Student: The target is (d)CMP kinase from Actinomycetes. What is the site like?

Tutor: It is a mostly helical surface with neighboring loops, where hydrophobic side chains lie among several arginines.

Student: Here is the target sequence: MHVLGPTDPLPRRPVRRVAVAGPAGAGKSTLARTLCERLGVPYVEFESFYLGPGWTVRETWQDDVLQFLDGNVWAIEWQGEQIRERLTARLDVLVWLDHPRALHMTRVVMRTLRRRVGRGSKIAGGNVEGPLRTFFTDPEHIVRLAWRYHPMMRARVRKVIDENRHPDVVVVRLRGQRQVDQWLRGAFDQAAV

And here is the starting design, a 63-residue minibinder: MSFKEELMAYLFLALIFRKMAKNSGDDDEDSYERTKEYIKEFLEIMEQYFSPEEMAEVRKLVK

In silico complex, binder last:
């Protein structure tokens, strides 16, 4: 499987079926939404297939995702262990958001801080709840999880590349927002038509 | 742990990650500059909760 950088031209046109891989907090949903806008299709968040009323797991979620993937044009987050292989088999492009670990961790800290202080209000600091306070006592704190999961996602994408079960699928590795923006206005824009 | 102590703890985490970005590779030069920008934003948020005297000491630590 060939791995492209942000300025490498895409080998096949048009690009119509895209997934976005990356750890939580990498910007998968934001990029997937932008891709849907560029492709002229509605954005459907992956989690909406999975979660139902009352925080229940929808029993049909796998079938619903697979039916969605039968469409001709879409962009979606690359997730759902039970369906990930079938998702990969249907892609034109897998976009890999592979931000350097230190930058990724800094982004997660900043997101947590902004949520803690009530983002957009200078007095909102009195309204914040203690995800900051639980960092040292909760092994499931989002910052601790992000540290553990960053190398796991990298390993997962590398495994798909090395196994090469889908040689026609192209992987685009993007590191940092500058490369994401460069790819969107260059290689992707040229291939989406 | 007080709210100010929580903010200091997260600042120390961000400083560790800045050090990692500086040390981890020349091919990630943009990453280091971006972590520095994030830390400046962190300090601006802290100004809402720390006195000017306290912030002067914090800025010494960030250098």
């Amino acid at each position: 499987m060939h791995v492209l950088g942000p300025t490498d031209p895409l080998p096949r046109r048009p690009v119509r079926r895209v997934a976005v891989a990356g750890p939580a907090g990498a910007g998968k949903s934001t990029l997937a939404r932008t891709l849907c806008e560029r492709l002229g299709v509605p954005y459907v968040e992956f989690e909406s297939f999975y979660l139902g009323p009352g925080w229940t797991v929808r029993e049909t979620w796998q079938d619903d995702v697979l039916q969605f993937l039968d469409g001709n044009v879409w962009a979606i987050e690359w997730q759902g262990e039970q369906i990930r292989e079938r998702l990969t088999a249907r892609l034109d492009v897998l976009v890999w958001l592979d931000h350097p670990r230190a930058l990724h961790m800094t982004r997660v800290v900043m997101r947590t801080l902004r949520r803690r202080v009530g983002r957009g209000s200078k007095i909102a600091g009195g309204n914040v709840e203690g995800p900051l306070r639980t960092f040292f006592t909760d092994p499931e704190h989002i910052v601790r999880l992000a540290w553990r999961y960053h190398p796991m996602m990298r390993a997962r994408v590398r495994k798909v590349i090395d196994e090469n079960r889908h040689p026609d699928v192209v992987v685009v590795r993007l590191r940092g927002q500058r490369q994401v923006d460069q790819w969107l206005r260059g290689a992707f824009d040229q291939a989406a038509v | 742990m007080s709210f100010k102590e929580e903010l200091m703890a997260y600042l120390f985490l961000a400083l560790i990650f800045r050090k990692m970005a500086k040390n981890s590779g020349d091919d990630d030069e943009d990453s280091y500059e971006r972590t520095k920008e994030y830390i400046k934003e962190f300090l601006e948020i802290m100004e809402q909760y720390f006195s000017p005297e306290e912030m002067a000491e914090v800025r010494k630590l960030v250098k």

Tutor: The effects we discuss, structures and outcomes alike, are plausible computed predictions that no measurement has verified. Each step is compared with the template, the best design so far. Residues numbered 100 and above belong to the target, and the lower numbers we mention belong to the binder.

Student: The first substitution is A21W, in helix 1, where alanine only grazes the target's A102. What happens?

Tutor: It is predicted to be very harmful. The binder can no longer be placed reliably on the target, so there are no new contacts to inspect. There may simply be no room for tryptophan.

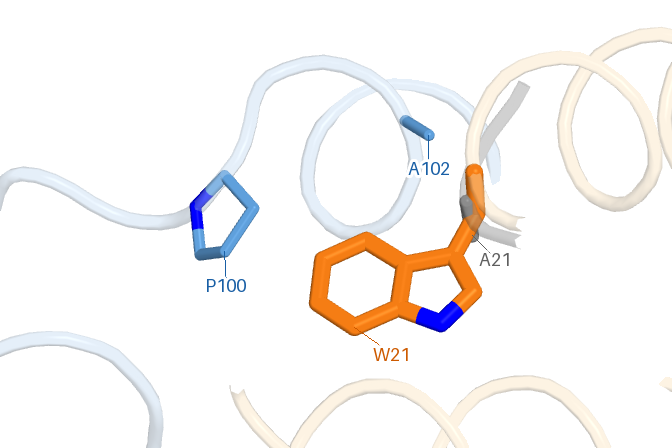
A21W is shown near target P100 and A102, with the old side chain gray, the new one orange and target residues blue. These views use one predicted model apiece and draw its polar contacts as dashes; the text goes by what most predictions agree on, which may be fewer bonds.

Student: In helix 2, I45 rests against the target's L113 and V117. What about I45F?

Tutor: That is expected to reduce affinity sharply, again leaving no trustworthy arrangement of the complex. Both residues are hydrophobic, so the ring's size or shape is the likely problem.

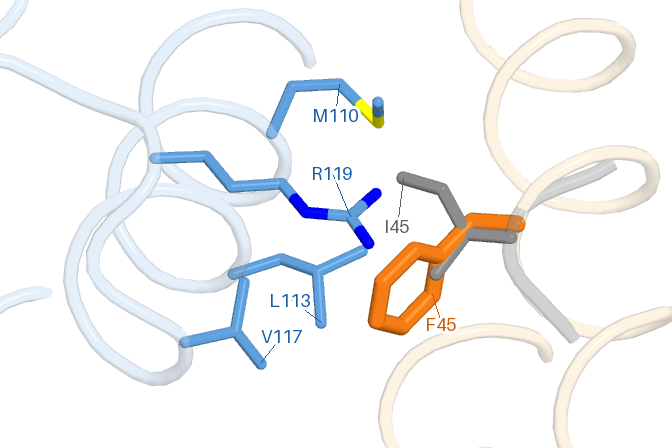
I45F is shown with target M110, L113, V117 and R119.

Student: S31, also in helix 2, touches the target's P100. How does S31A fare?

Tutor: It is predicted to be harmless, but without a gain the template stays. Alanine still touches P100, suggesting that the hydroxyl is dispensable.

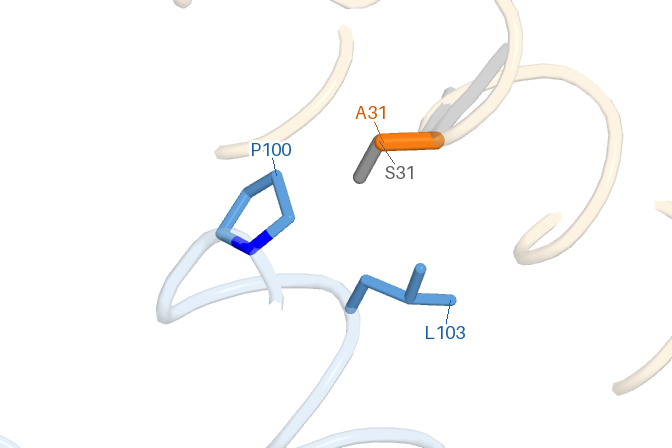
S31A appears beside target P100 and L103.

Student: D28, in the loop between the binder's helices, also lies against P100. What does D28L do?

Tutor: Expected affinity hardly moves. Leucine touches the target's R175 as well as P100, but the added contact brings no evident benefit.

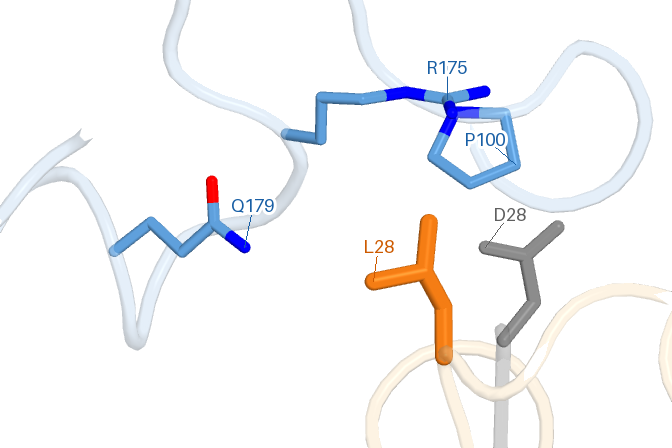
D28L is drawn with target P100, R175 and Q179.

Student: And F42V? This helix 2 phenylalanine meets the target's M110 and L113.

Tutor: The substitution is predicted to be neutral. Valine keeps both partners, so the full ring seems unnecessary. Contacts shift elsewhere: binder D26 gains a salt bridge to R175, for example, while binder E6 loses one to R133.

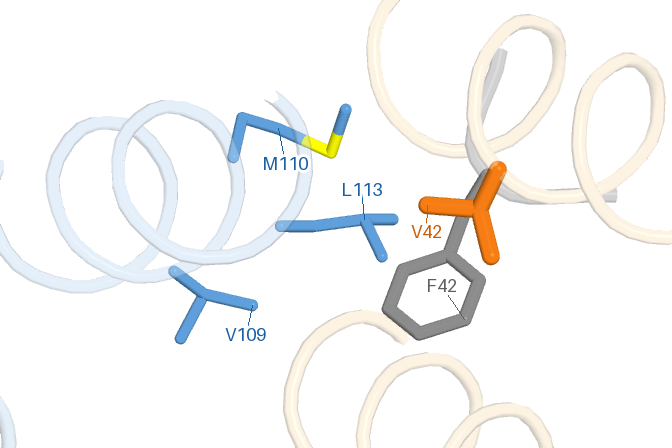
F42V is shown among target V109, M110 and L113.

Student: D27, in the binder's loop, has no lasting contact with the target. What comes of D27E?

Tutor: It is expected to enhance affinity, and it enters the template. Glutamate only brushes P100, but neighboring D26 gains a salt bridge to the target's R175. The benefit may be indirect, through how the loop settles.

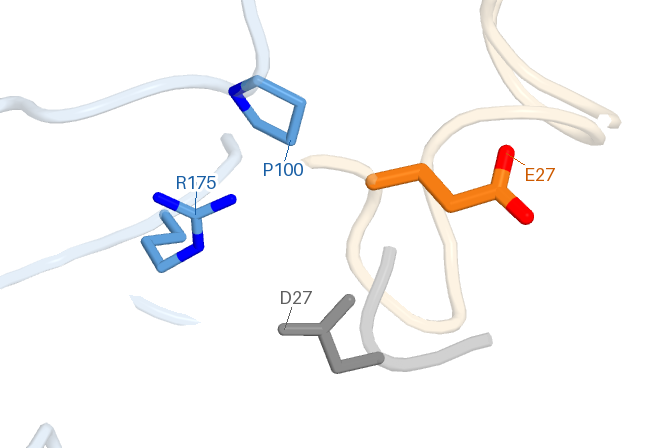
D27E is shown near target P100 and R175, with the old binder overlaid on the new pose.

Student: In this template S31 touches the target's P100 and L103. What about S31T?

Tutor: That step is predicted to be harmful. Threonine has the same partners, so the contacts do not explain it. Since alanine is tolerated, perhaps a branched side chain fits this spot poorly.

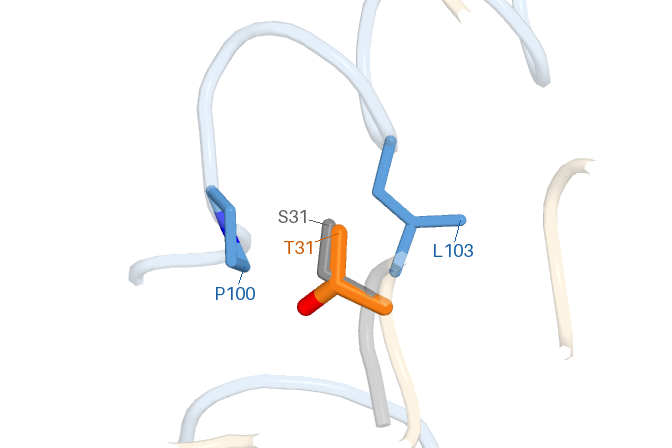
S31T appears with target P100 and L103.

Student: R34, in helix 2, makes only glancing contact with the target's L103 and Q177. How does R34E turn out?

Tutor: It is predicted to be helpful, and the template becomes D27E+R34E. Glutamate lies against L103 and Q177, forms a salt bridge with R107 and hydrogen-bonds to the backbone of Q177. Binder Y38 also gains a hydrogen bond to R107, though E6 loses its bridge to R133. Reversing the charge probably turns repulsion near R107 into attraction.

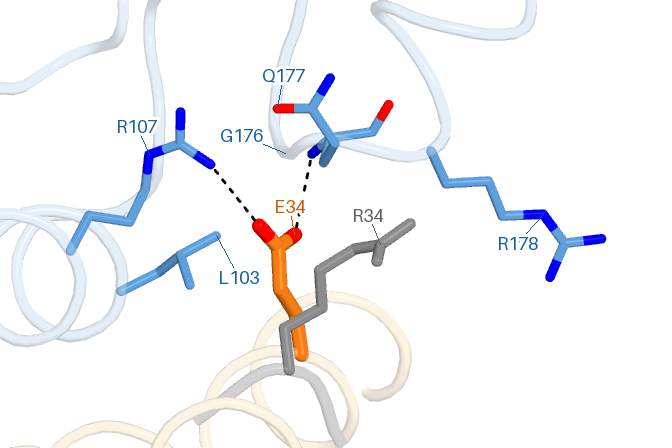
R34E is shown with target L103, R107, G176, Q177 and R178.

Student: Binder E27 now nestles against the target's P100 and A102 and hydrogen-bonds to the backbone of R101, A102 and L103. What does E27L do?

Tutor: It is expected to reduce affinity greatly. Leucine retains only the P100 contact, and a new contact between binder D30 and R178 does not compensate. A target helix begins here, and its exposed backbone amides probably favor a polar partner over a hydrocarbon.

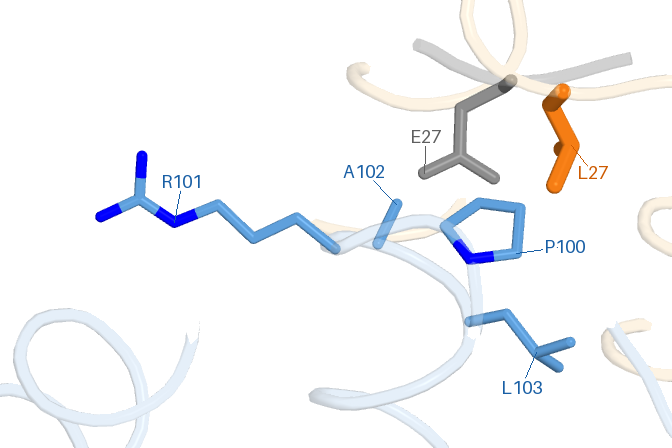
E27L is drawn beside target P100, R101, A102 and L103.

Student: And E27Y, replacing that same backbone-bonded glutamate?

Tutor: This too is predicted to be very harmful. Tyrosine finds no stable contact, binder D26 loses its backbone hydrogen bond to R175, and contacts around binder E34 rearrange. Tyrosine has a hydroxyl, but its ring may be too bulky for the tip of that helix.

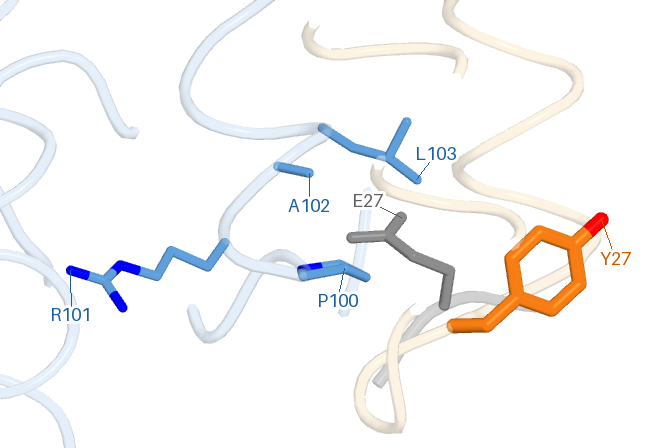
E27Y is shown with target P100, R101, A102 and L103.

Student: F17, in helix 1, sits against the target's M105, V109 and W147. What happens with F17Q?

Tutor: The substitution is expected to reduce affinity by a wide margin. Glutamine keeps M105 and hydrogen-bonds to T106, including its backbone, but loses V109 and W147. Those polar bonds apparently cannot replace a ring covering a hydrophobic patch.

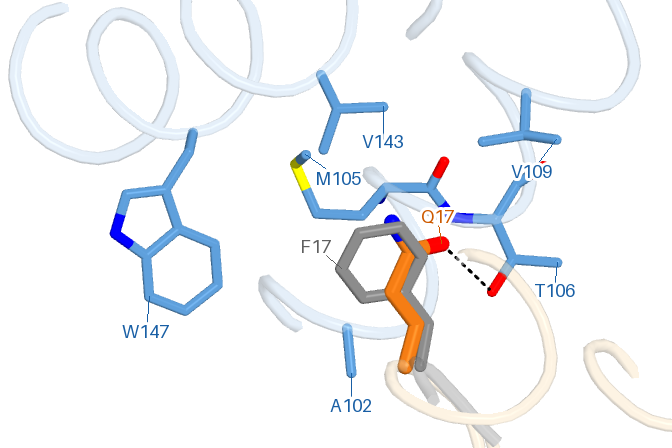
F17Q appears among target residues including M105, T106, V109 and W147.

Student: Y10, on the same helix, contacts the target's V109, T112 and L132. How about Y10L?

Tutor: Leucine is expected to enhance affinity, making the template D27E+R34E+Y10L. It keeps V109 and T112 and exchanges L132 for L113 and F135. A compact, wholly nonpolar side chain probably fits this hydrophobic surface more closely.

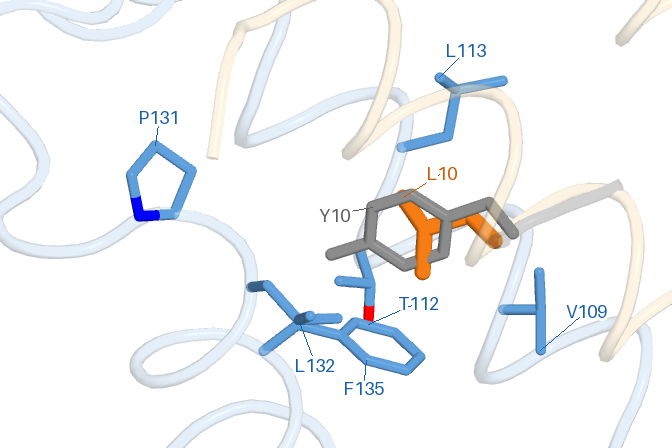
Y10L is shown with target residues including V109, T112, L113, L132 and F135.

Student: Binder loop residue D26 touches P100, hydrogen-bonds to the R101 backbone, forms salt bridges with R154 and R175, and bonds to R175 through its own backbone. What does D26G do?

Tutor: It is predicted to be harmless, though it is not carried forward. Glycine holds none of those contacts, and binder E27 loses some of its own. Binder D28 gains a salt bridge to R175, so a neighboring acid may partly compensate.

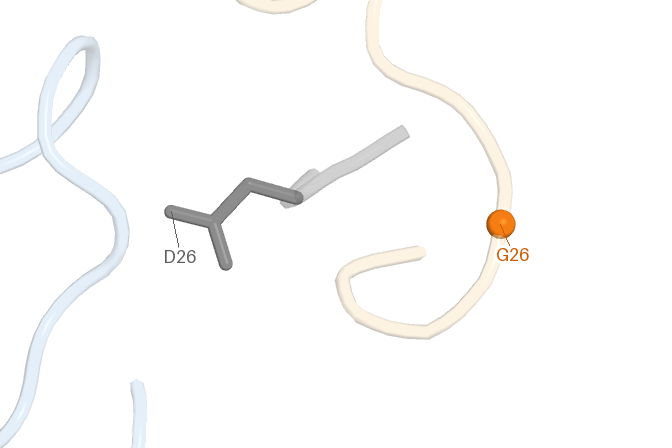
D26G is shown with the old binder overlaid on the new pose and no target residue near enough to draw.

Student: E6, in helix 1, forms a salt bridge with the target's R116. And with E6Q?

Tutor: Affinity is expected to stay about level. Glutamine hydrogen-bonds to R116, while binder L7 picks up L113 and binder F17 picks up V143. A neutral polar partner seems sufficient here.

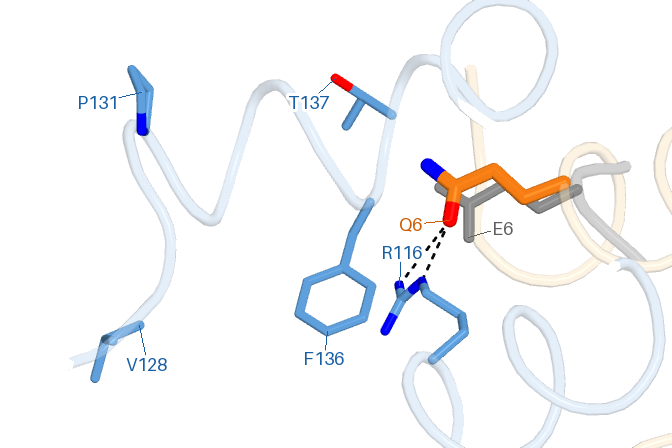
E6Q is drawn with target residues including R116, P131 and F136.

Student: A9, in helix 1, has no persistent target contact in this template. What about A9G?

Tutor: The predicted effect is neutral. Glycine makes no contact either, although binder L10 gains P139 and F17 gains V143. Glycine generally destabilizes helices, but no net cost shows here.

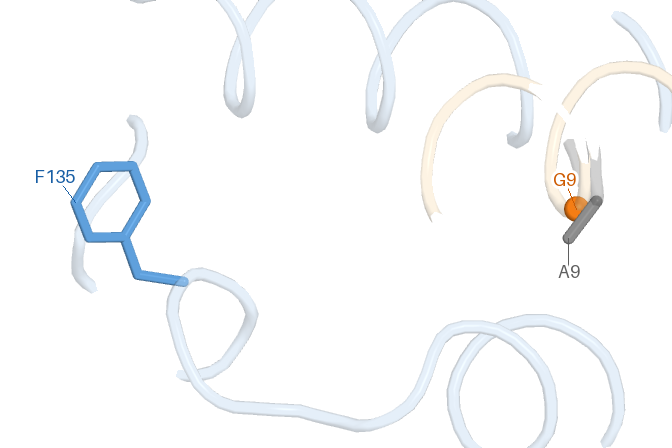
A9G appears near target F135.

Student: E27 still meets the target's P100 and A102 and bonds to the backbone from R101 to L103. How does E27S fare?

Tutor: Serine is predicted to be harmless, and the template keeps glutamate. It only skims P100 and A102, so those hydrogen bonds appear dispensable. Leucine and tyrosine may therefore suffer more from ill-suited bulk than from lost bonds. The contacts leave unclear why serine matches glutamate when aspartate, in an earlier template, does not.

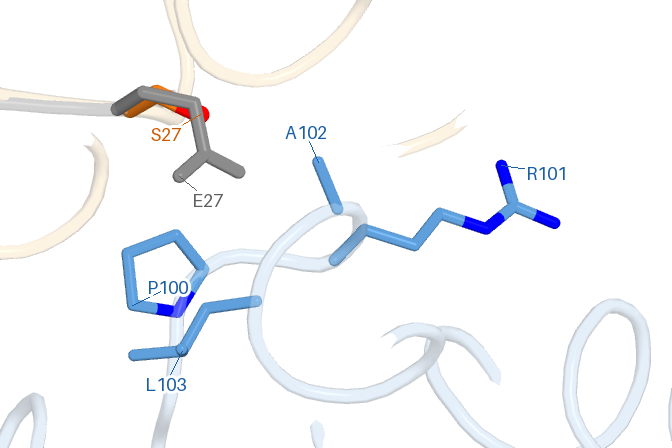
E27S is shown beside target P100, R101, A102 and L103.

Student: What does I45V do, where the helix 2 isoleucine leans on the target's L113 and V117?

Tutor: Expected affinity is essentially unchanged. Valine reaches both residues, so this position seems to accept a smaller aliphatic side chain much more readily than phenylalanine.

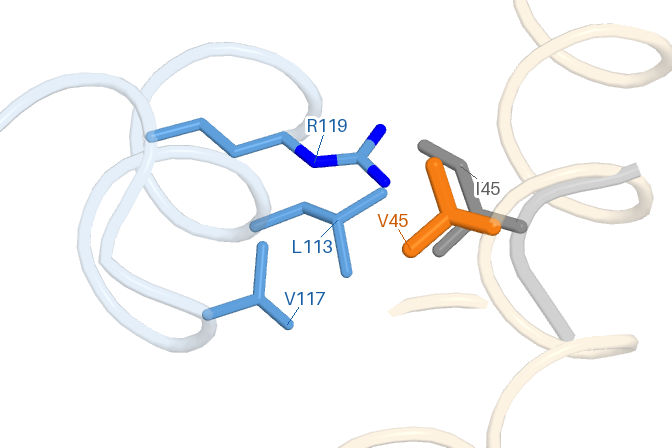
I45V is drawn with target L113, V117 and R119.

Student: F3, early in helix 1, lies against the target's R116 and V117. What about F3L?

Tutor: It is predicted to be harmless, with no gain to carry forward. Leucine keeps R116 and lets go of V117, suggesting that the latter contact adds little.

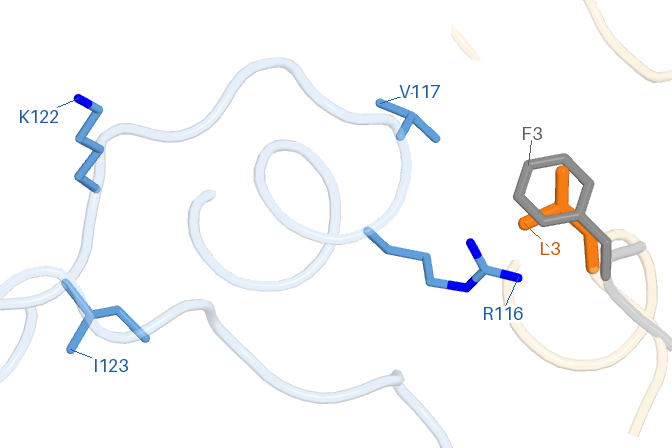
F3L appears with target R116, V117, K122 and I123.

Student: Which design is best overall?

Tutor: Y10L+D27E+R34E, which is expected to enhance affinity greatly over the start and has a confidently predicted interface. Its sequence is: MSFKEELMALLFLALIFRKMAKNSGDEDEDSYEETKEYIKEFLEIMEQYFSPEEMAEVRKLVK

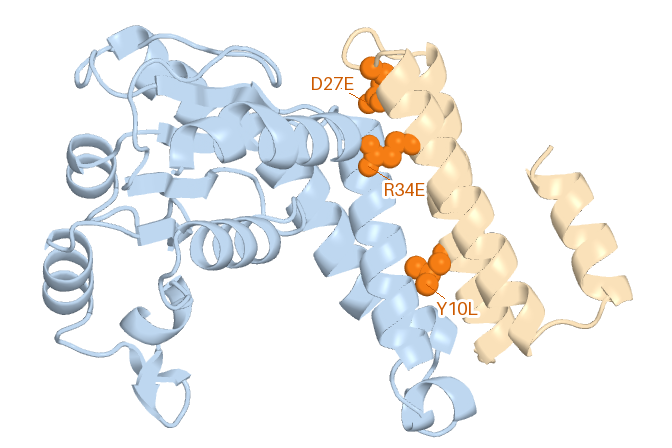
The whole final complex shows the target in pale blue and the binder in pale orange, with the side chains from Y10L+D27E+R34E as orange spheres.

Student: So what does this target want from a binder?

Tutor: The predictions favor a hydrophobic face with acidic residues at one end. On binder helix 1, they favor leucine at 10 and phenylalanine at 17, covering the target's surface around V109. On helix 2, Y38, F42, I45 and Y49 follow the target helix from L103 to V117, though 38 and 49 are untested. Valine serves about equally well at either 42 or 45.

They also favor glutamate at binder position 34, facing the target's R107, glutamate or serine at 27, near the start of that helix, and serine or alanine at 31. The salt bridges from binder positions 6 and 26 appear individually replaceable.

The predictions argue against tryptophan at 21, phenylalanine at 45, leucine or tyrosine at 27, threonine at 31 and glutamine at 17. Suitable size and chemistry at each position seem to matter more than simply adding contacts.